# Single-residue changes in a minibinder against a Lachnospiraceae helix-turn-helix protein

Target, a helix-turn-helix domain-containing protein from Lachnospiraceae: MLVYPAEAQEHVLHQSFIQIILARIIPLFQLTEKSNVGSEDLIYQTVSYIAAHYTEELTLPKMAHDLGVSQSTLSRVFSGTFHMNFNRYLNEARLDYACNLLLHSDRTILDICIHAGFESQRTFNRVFQERYHMSPREYRKQVKK

Starting design, an 88-residue minibinder: SERRNLREVQALAERLARATRQGPVEVVLRFKGSSAPPAEVWLPPRSTVESVLLRLADGLRDFFREHPGLNEAATRLLRLYEEYVARQ

Computed backbone of the complex, before any changes:
Amino acid sequence: MLVYPAEAQEHVLHQSFIQIILARIIPLFQLTEKSNVGSEDLIYQTVSYIAAHYTEELTLPKMAHDLGVSQSTLSRVFSGTFHMNFNRYLNEARLDYACNLLLHSDRTILDICIHAGFESQRTFNRVFQERYHMSPREYRKQVKK
Amino acid sequence: SERRNLREVQALAERLARATRQGPVEVVLRFKGSSAPPAEVWLPPRSTVESVLLRLADGLRDFFREHPGLNEAATRLLRLYEEYVARQ
């Protein structure tokens, strides 16, 4: 194991806390899932566009141009619907992709970082730690067991 | 019971993750007995179970930040979660 026990304990605590929260709070809600939201919905187009392009160099101006909307309109989707800015959303999408590769391949951490679209391993390691509370290497070891 | 609820959360996250294989999924969470606007949680295509759990927790945190009076226990629990996350 390349990660100290403290990092593994922090991840387990975070995951346990999330599950306890959801177990207590989800029953307070009526849940509906929608898989076929209309493709003309700007929010749907935003999520789909990023899912298709996050591994590339991507900017808010390029995305706004491609979707045929102003940058201010698009920025409001991120703040109003996702409660985060474009860069944070993009980093989270890239982390989802990186986790998939950590789980389903033997690619090196550096290779995964580059293919997920991160410009530096420093940024990748920092945002991964913030989101998952462990290093990418430790994540792979725990999920691949 | 709480154990059954934990199993149901895991099963829900697994089902939602599978649903994202077909494209993005919107999860709409309406607080029972309230006219508050629902929490809307968007799941990207091919989301992992862990990502689904994180995104659901983030959405509920944001919901109770906007509606702290709807359930004081839920609000308090999600504030503890915010503090935990901020401490890293």
């Amino acid at each position: 194991m390349l990660v100290y026990p403290a990092e593994a304990q922090e991840h387990v605590l975070h995951q346990s806390f999330i599950q306890i929260i959801l177990a207590r709070i989800i029953p307070l809600f009526q849940l509906t899932e929608k898989s076929n939201v209309g493709s003309e919905d700007l929010i749907y187009q935003t999520v789909s566009y990023i899912a298709a392009h996050y591994t590339e160099e991507l900017t808010l101006p390029k995305m706004a141009h491609d979707l045929g909307v102003s940058q201010s309109t698009l920025s409001r989707v991120f703040s109003g619907t996702f409660h985060m800015n474009f860069n944070r959303y993009l980093n989270e999408a890239r982390l989802d992709y990186a986790c998939n590769l950590l789980l389903h391949s033997d690619r090196t951490i550096l290779d995964i970082c580059i293919h997920a679209g991160f410009e530096s391993q420093r940024t990748f390691n920092r945002v991964f730690q913030e989101r998952y509370h462990m290093s990418p290497r430790e994540y792979r070891k725990q999920v691949k067991k | 019971s709480e154990r059954r609820n934990l199993r149901e959360v895991q099963a829900l996250a697994e089902r939602l993750a599978r649903a994202t294989r077909q494209g993005p999924v919107e999860v709409v969470l309406r607080f029972k007995g309230s006219s508050a606007p629902p929490a809307e949680v968007w799941l990207p295509p091919r989301s992992t179970v862990e990502s689904v759990l994180l995104r659901l927790a983030d959405g509920l945190r944001d919901f109770f930040r906007e509606h702290p009076g709807l359930n004081e226990a839920a609000t308090r629990l999600l504030r503890l979660y915010e503090e935990y996350v901020a401490r890293q």

The binder's three helices gathered around a target helix bearing the nonpolar residues I18, I21, L22 and I25, while its first strand paired with the target strand running from F29 to K34. The binder also reached a patch around target Y44 and V47, and a charged surface that included target E92, D96 and R131.

All structures were computer-generated, and the effects on binding were predicted from them rather than measured. Each variant was compared with the parent sequence, the best design at that point, and a change was carried forward only if it improved on that parent.

## K32R

Predicted binding was essentially unchanged by K32R, in the loop after the binder's first strand. The lysine hydrogen-bonded to the backbone of target P27 and L28 and lay against L28 and F29. Arginine preserved these interactions, adding a hydrogen bond to the target F29 backbone and contact with Q30, but the additions brought no evident gain.

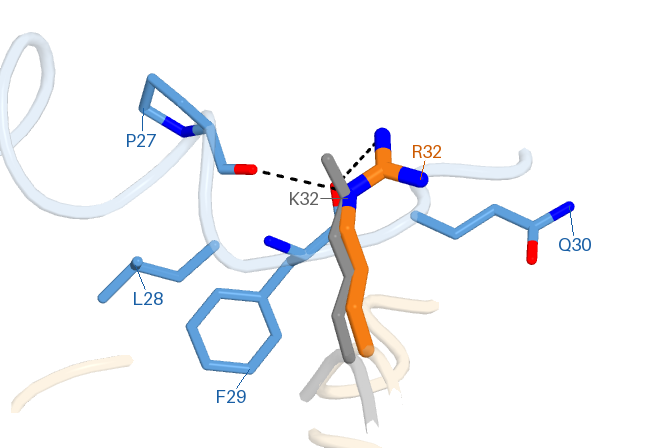
Binder change K32R, with the old side chain in gray, the new one in orange, and target P27, L28, F29 and Q30 in blue. These views use one predicted model apiece and draw its polar contacts as dashes; a bond that most other predictions lack is treated as absent in the text.

## L54R

L54R, in the binder's second helix, scored about level with the parent sequence. Leucine rested against target I18, R131 and Y132, whereas arginine formed a salt bridge with target D96 and sat near the positive R131. Binder E50 also lost its hydrogen bond to target H11. The new attraction may have been offset by repulsion and lost packing.

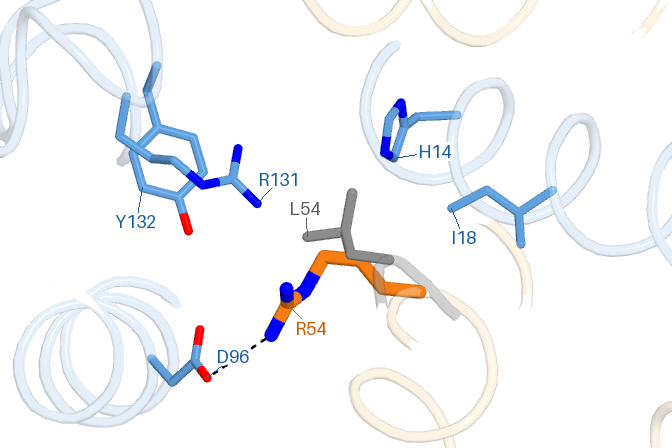
Binder change L54R among target H14, I18, D96, R131 and Y132.

## D62Y

D62Y, farther along the second helix, was predicted to strengthen binding. Both aspartate and tyrosine contacted target H83, so no new partner accounted for the gain. An aromatic ring offers histidine a broader surface than a carboxylate does and is less costly to withdraw from water, which may explain the preference. This variant became the parent sequence.

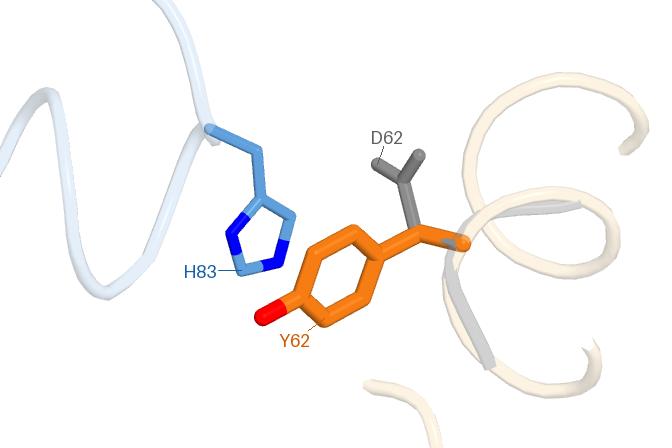
Binder change D62Y beside target H83.

## L77M

The predicted effect of L77M, in the binder's third helix, was neutral. Methionine met the same target residues as leucine: I21, R24 and I25. Elsewhere, binder L12 gained contact with target I26, and binder E26 with target K34. Position 77 appeared to accommodate a branched or an unbranched hydrophobic side chain of similar size.

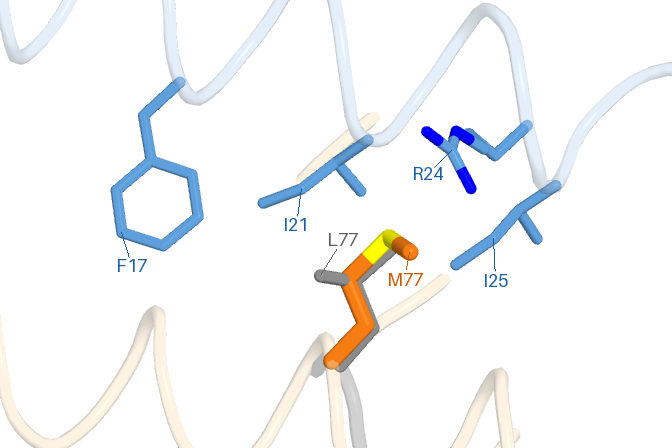
Binder change L77M with target F17, I21, R24 and I25.

## T48I

T48I, in the loop preceding the binder's second helix, left predicted binding about the same. Threonine touched target C99 and N100, while isoleucine, which lacks the hydroxyl, retained only C99. Binder W42 gained contact with target N36, but binder L54 lost target Y132 and binder D58 lost its salt bridge to target R131. These shifts had no clear net effect.

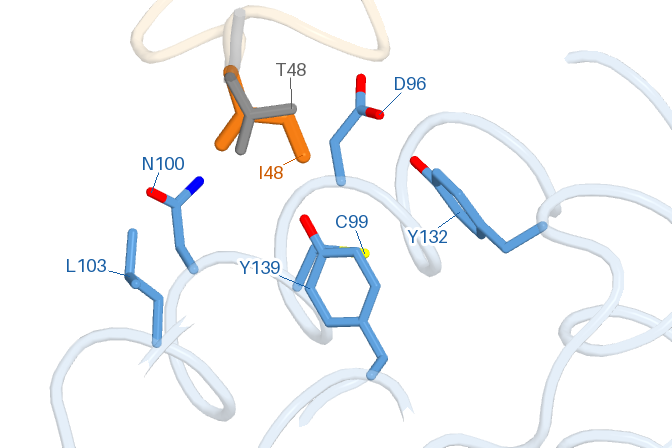
Binder change T48I near target D96, C99, N100 and L103.

## F31L

The F31L variant was neither a better nor a poorer predicted binder. At this position in the binder's first strand, phenylalanine and leucine both nestled against target L28 and F29. A smaller aliphatic group could apparently supply the hydrophobic contact without an aromatic ring.

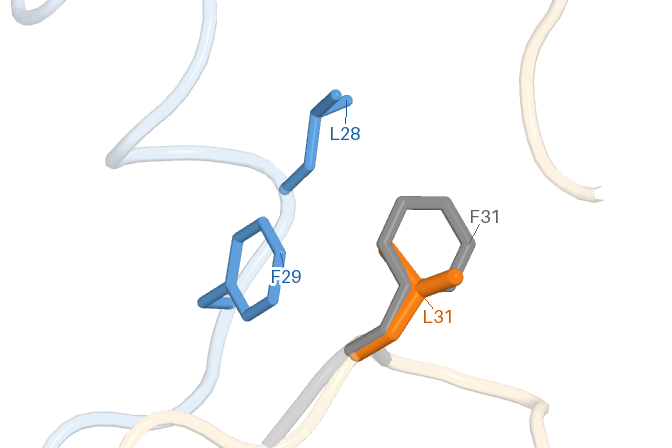
Binder change F31L against target L28 and F29.

## E50R

Reversing a charge in the binder's second helix with E50R made little difference to predicted binding. Glutamate hydrogen-bonded to target Q15 and Y139. Arginine kept only the bond to Q15 but still lay against target Q15, Y132 and Y139, and binder R46 gained a backbone hydrogen bond to target N100. These uncharged neighbours seemed to accept a long polar side chain of either sign.

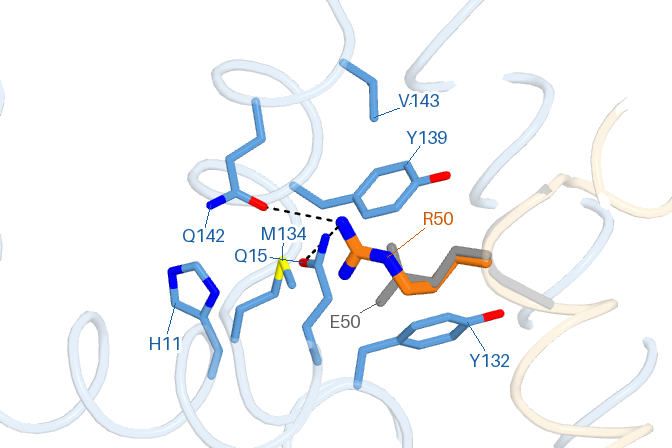
Binder change E50R with target residues including H11, Q15, Y132 and Y139.

## P24N

P24N, in the loop leading into the binder's first strand, was predicted to weaken binding. Proline sat against target Y44 and V47. Asparagine kept V47, reached target N36 and hydrogen-bonded to target S48, but lost Y44. The polar interaction probably did not compensate for removing a nonpolar ring from the tyrosine, and the loop may also have become less rigid. Proline was retained.

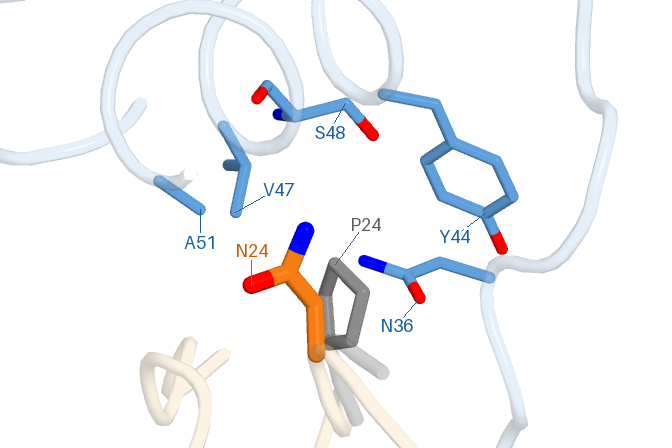
Binder change P24N among target N36, Y44, V47, S48 and A51.

## V28I

V28I, in the binder's first strand, scored much like the parent sequence. The backbone hydrogen bond to target T32 persisted, and the larger isoleucine added contact with target K34. Binder Q88 also gained a hydrogen bond to target E10. Both valine and isoleucine are beta-branched and suit strands, consistent with a position that mainly supported backbone pairing.

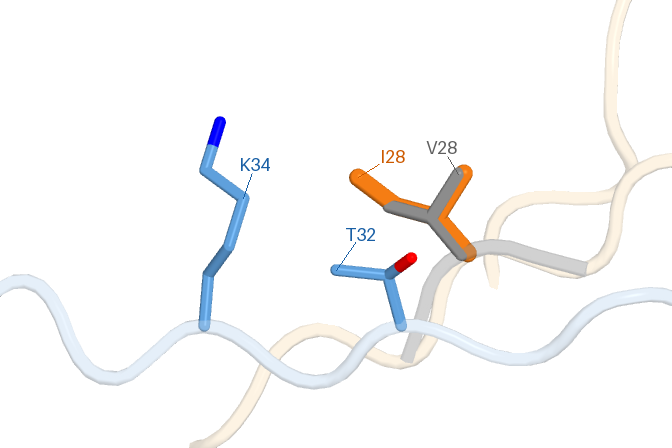
Binder change V28I alongside target T32 and K34.

## R15A

Predicted binding held steady with R15A, in the binder's first helix. Arginine formed a salt bridge with target E33, whereas alanine made no consistent contact. Meanwhile, binder V25 came against target E33, and binder Q88 hydrogen-bonded to target E10. Either the salt bridge contributed little, as is common for ion pairs exposed to water, or the new interactions compensated.

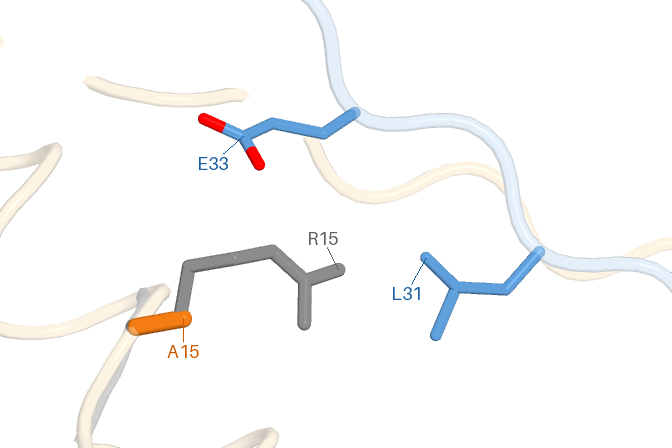
Binder change R15A near target L31 and E33.

## L29I

L29I had no appreciable predicted effect. Both isomers, in the binder's first strand, lay against target F29 and L31. Nearby, binder V25 picked up contact with target E33, and binder E26 with target K34. This nonpolar patch seemed indifferent to where the side chain branched.

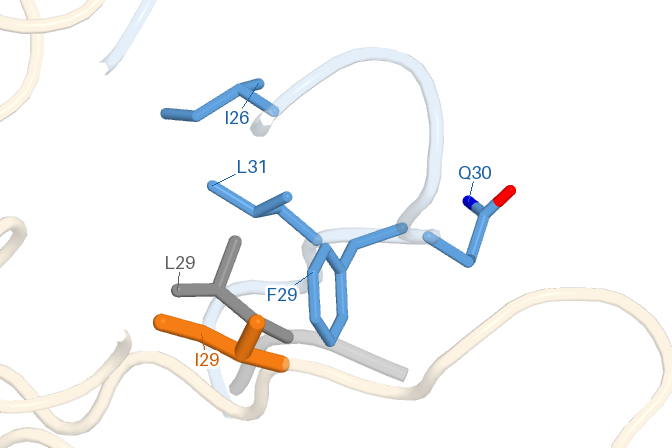
Binder change L29I with target I26, F29, Q30 and L31.

## K32R in the D62Y background

Repeated on the parent sequence containing Y62, K32R again left predicted binding unchanged. As before, arginine kept the lysine's interactions and added a hydrogen bond to the target F29 backbone and contact with target Q30. The features common to both residues, main-chain pairing with target L28 and a long aliphatic stem, may have mattered more than the charged tip.

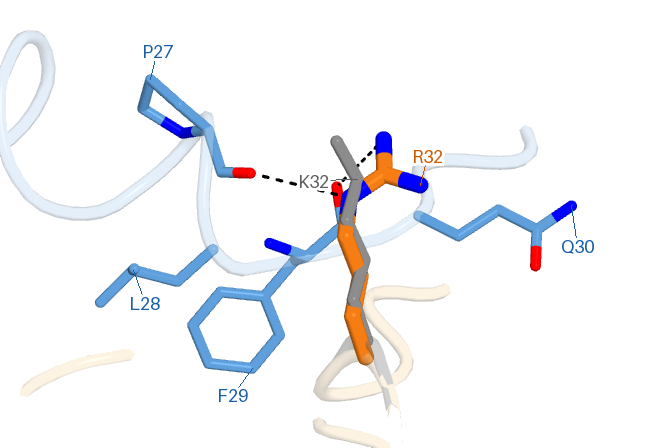
Binder change K32R next to target P27, L28, F29 and Q30.

## N5M

N5M, early in the binder's first helix, scored on a par with the parent sequence. Methionine contacted target A23 just as asparagine had, while neighbouring binder L6 lost its contact with that alanine. The more hydrophobic side chain found no new partner and may simply have redistributed the local packing.

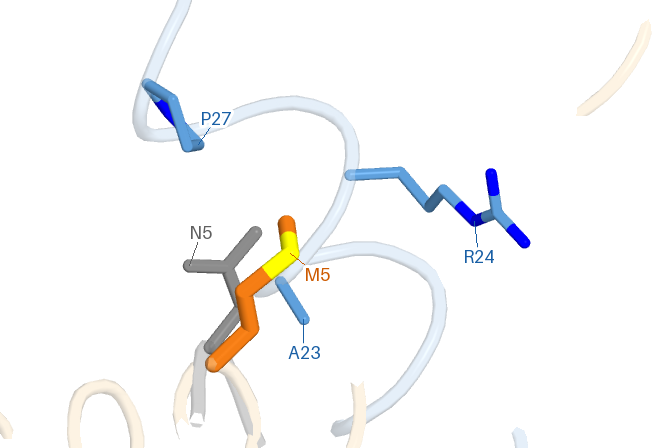
Binder change N5M near target A23, R24 and P27.

## P45Q

Predicted binding was reduced by P45Q, in the loop after the binder's second strand. Proline fitted against target A51, which glutamine only grazed. A new hydrogen bond from binder E26 to target N36 and a salt bridge from binder R55 to target E92 did not make up the difference. Loss of compact nonpolar contact, of backbone restraint, or of both was the likely cause, and the change was discarded.

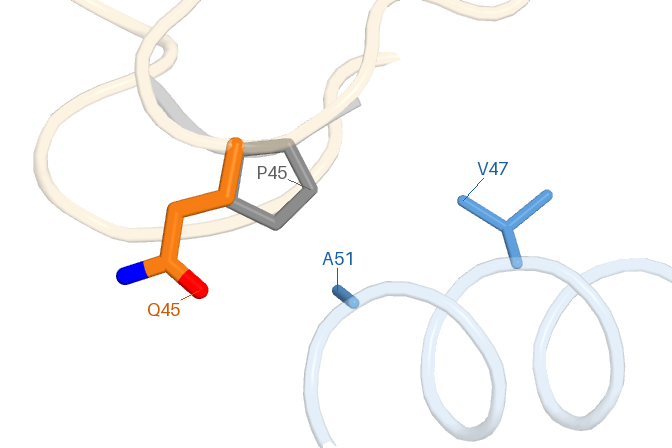
Binder change P45Q beside target V47 and A51.

## A19Y

A19Y, in the binder's first helix, gave a comparable predicted binder. Alanine scarcely reached target E33, whereas tyrosine lay against it. A charged glutamate offers an aromatic ring little hydrophobic surface, which may be why the added bulk brought no advantage.

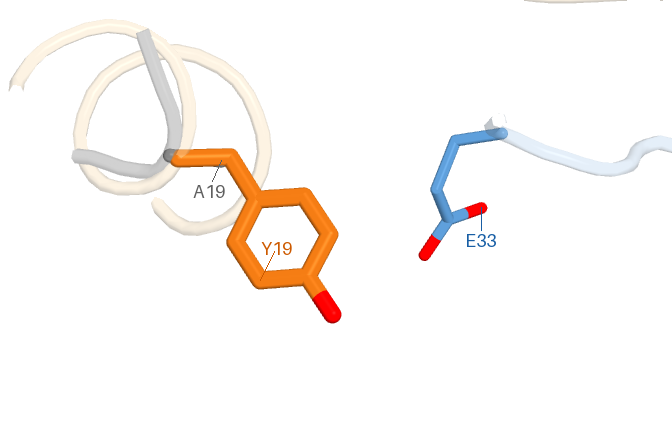
Binder change A19Y next to target E33.

## A74M

Predicted binding stayed about the same with A74M, in the binder's third helix. Alanine contacted only target I25, while methionine also extended to target R24 and L28. Binder L77 lost its contact with target I25, and binder Q88 gained a hydrogen bond to target E10. The longer side chain may have acquired surface partly at its neighbour's expense.

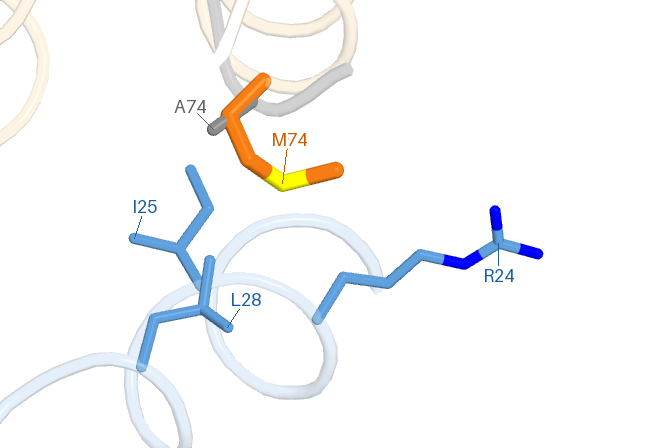
Binder change A74M with target R24, I25 and L28.

## P44R

P44R, in the loop after the binder's second strand, scored above the parent sequence. Proline made only glancing contact with target V47, Y89 and D96. Arginine lay along target Y89, E92 and A93 and formed salt bridges with E92 and D96, although it also approached the positive target R131. Binder R55 lost its salt bridge to target D96, while hydrogen bonds appeared from the binder R46 backbone to target N100 and from binder Q88 to target E10.

The gain probably came from placing a long cationic side chain on an acidic surface while giving up little packing. L54R had also reached target D96, but had sacrificed established contacts to do so. P44R was carried forward.

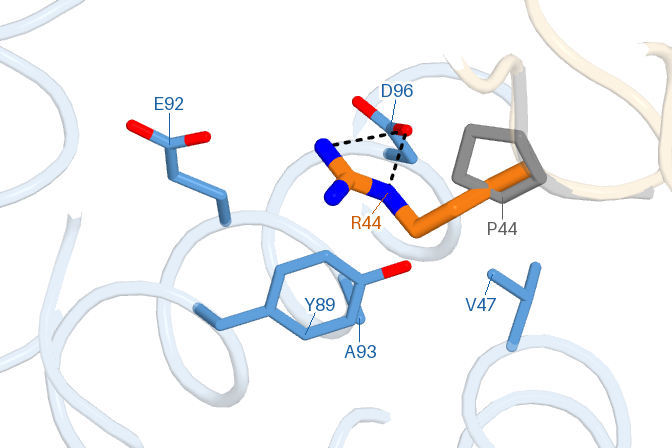
Binder change P44R among target V47, Y89, E92, A93 and D96.

## D62Y+P44R

The best design overall carried D62Y+P44R. It was a far better predicted binder than the starting design, and its interface was modelled with confidence.

Final sequence: SERRNLREVQALAERLARATRQGPVEVVLRFKGSSAPPAEVWLRPRSTVESVLLRLADGLRYFFREHPGLNEAATRLLRLYEEYVARQ

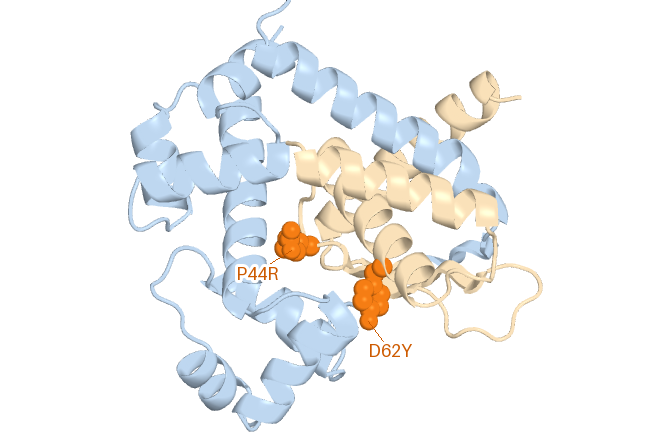
The whole final complex, with the target in pale blue, the binder in pale orange and the side chains changed by D62Y+P44R as orange spheres.

## What the predictions favored

The modelled interface rested on strand pairing and hydrophobic packing. Binder positions 26, 28, 30 and 32 paired with the target backbone, binder V9, L53, L60, F64, L77, L78 and Y81 covered the nonpolar target helix, and binder W42 lay against target I43, Y44, V47 and F82. Most of these positions were never varied, so their importance was inferred from contacts. Conservative hydrophobic replacements were tolerated at binder positions 29, 31 and 77.

On this framework, the predictions favored arginine at binder position 44, facing target E92 and D96, and tyrosine over aspartate at position 62, facing target H83. They also favored keeping binder P24 and P45 against the target's Y44, V47 and A51 patch. The changes to avoid were polar replacements of these well-seated prolines, in contrast to the loosely engaged P44. Extra bulk at binder positions 5, 19 and 74, or a salt bridge obtained at the cost of packing at position 54, offered no predicted benefit.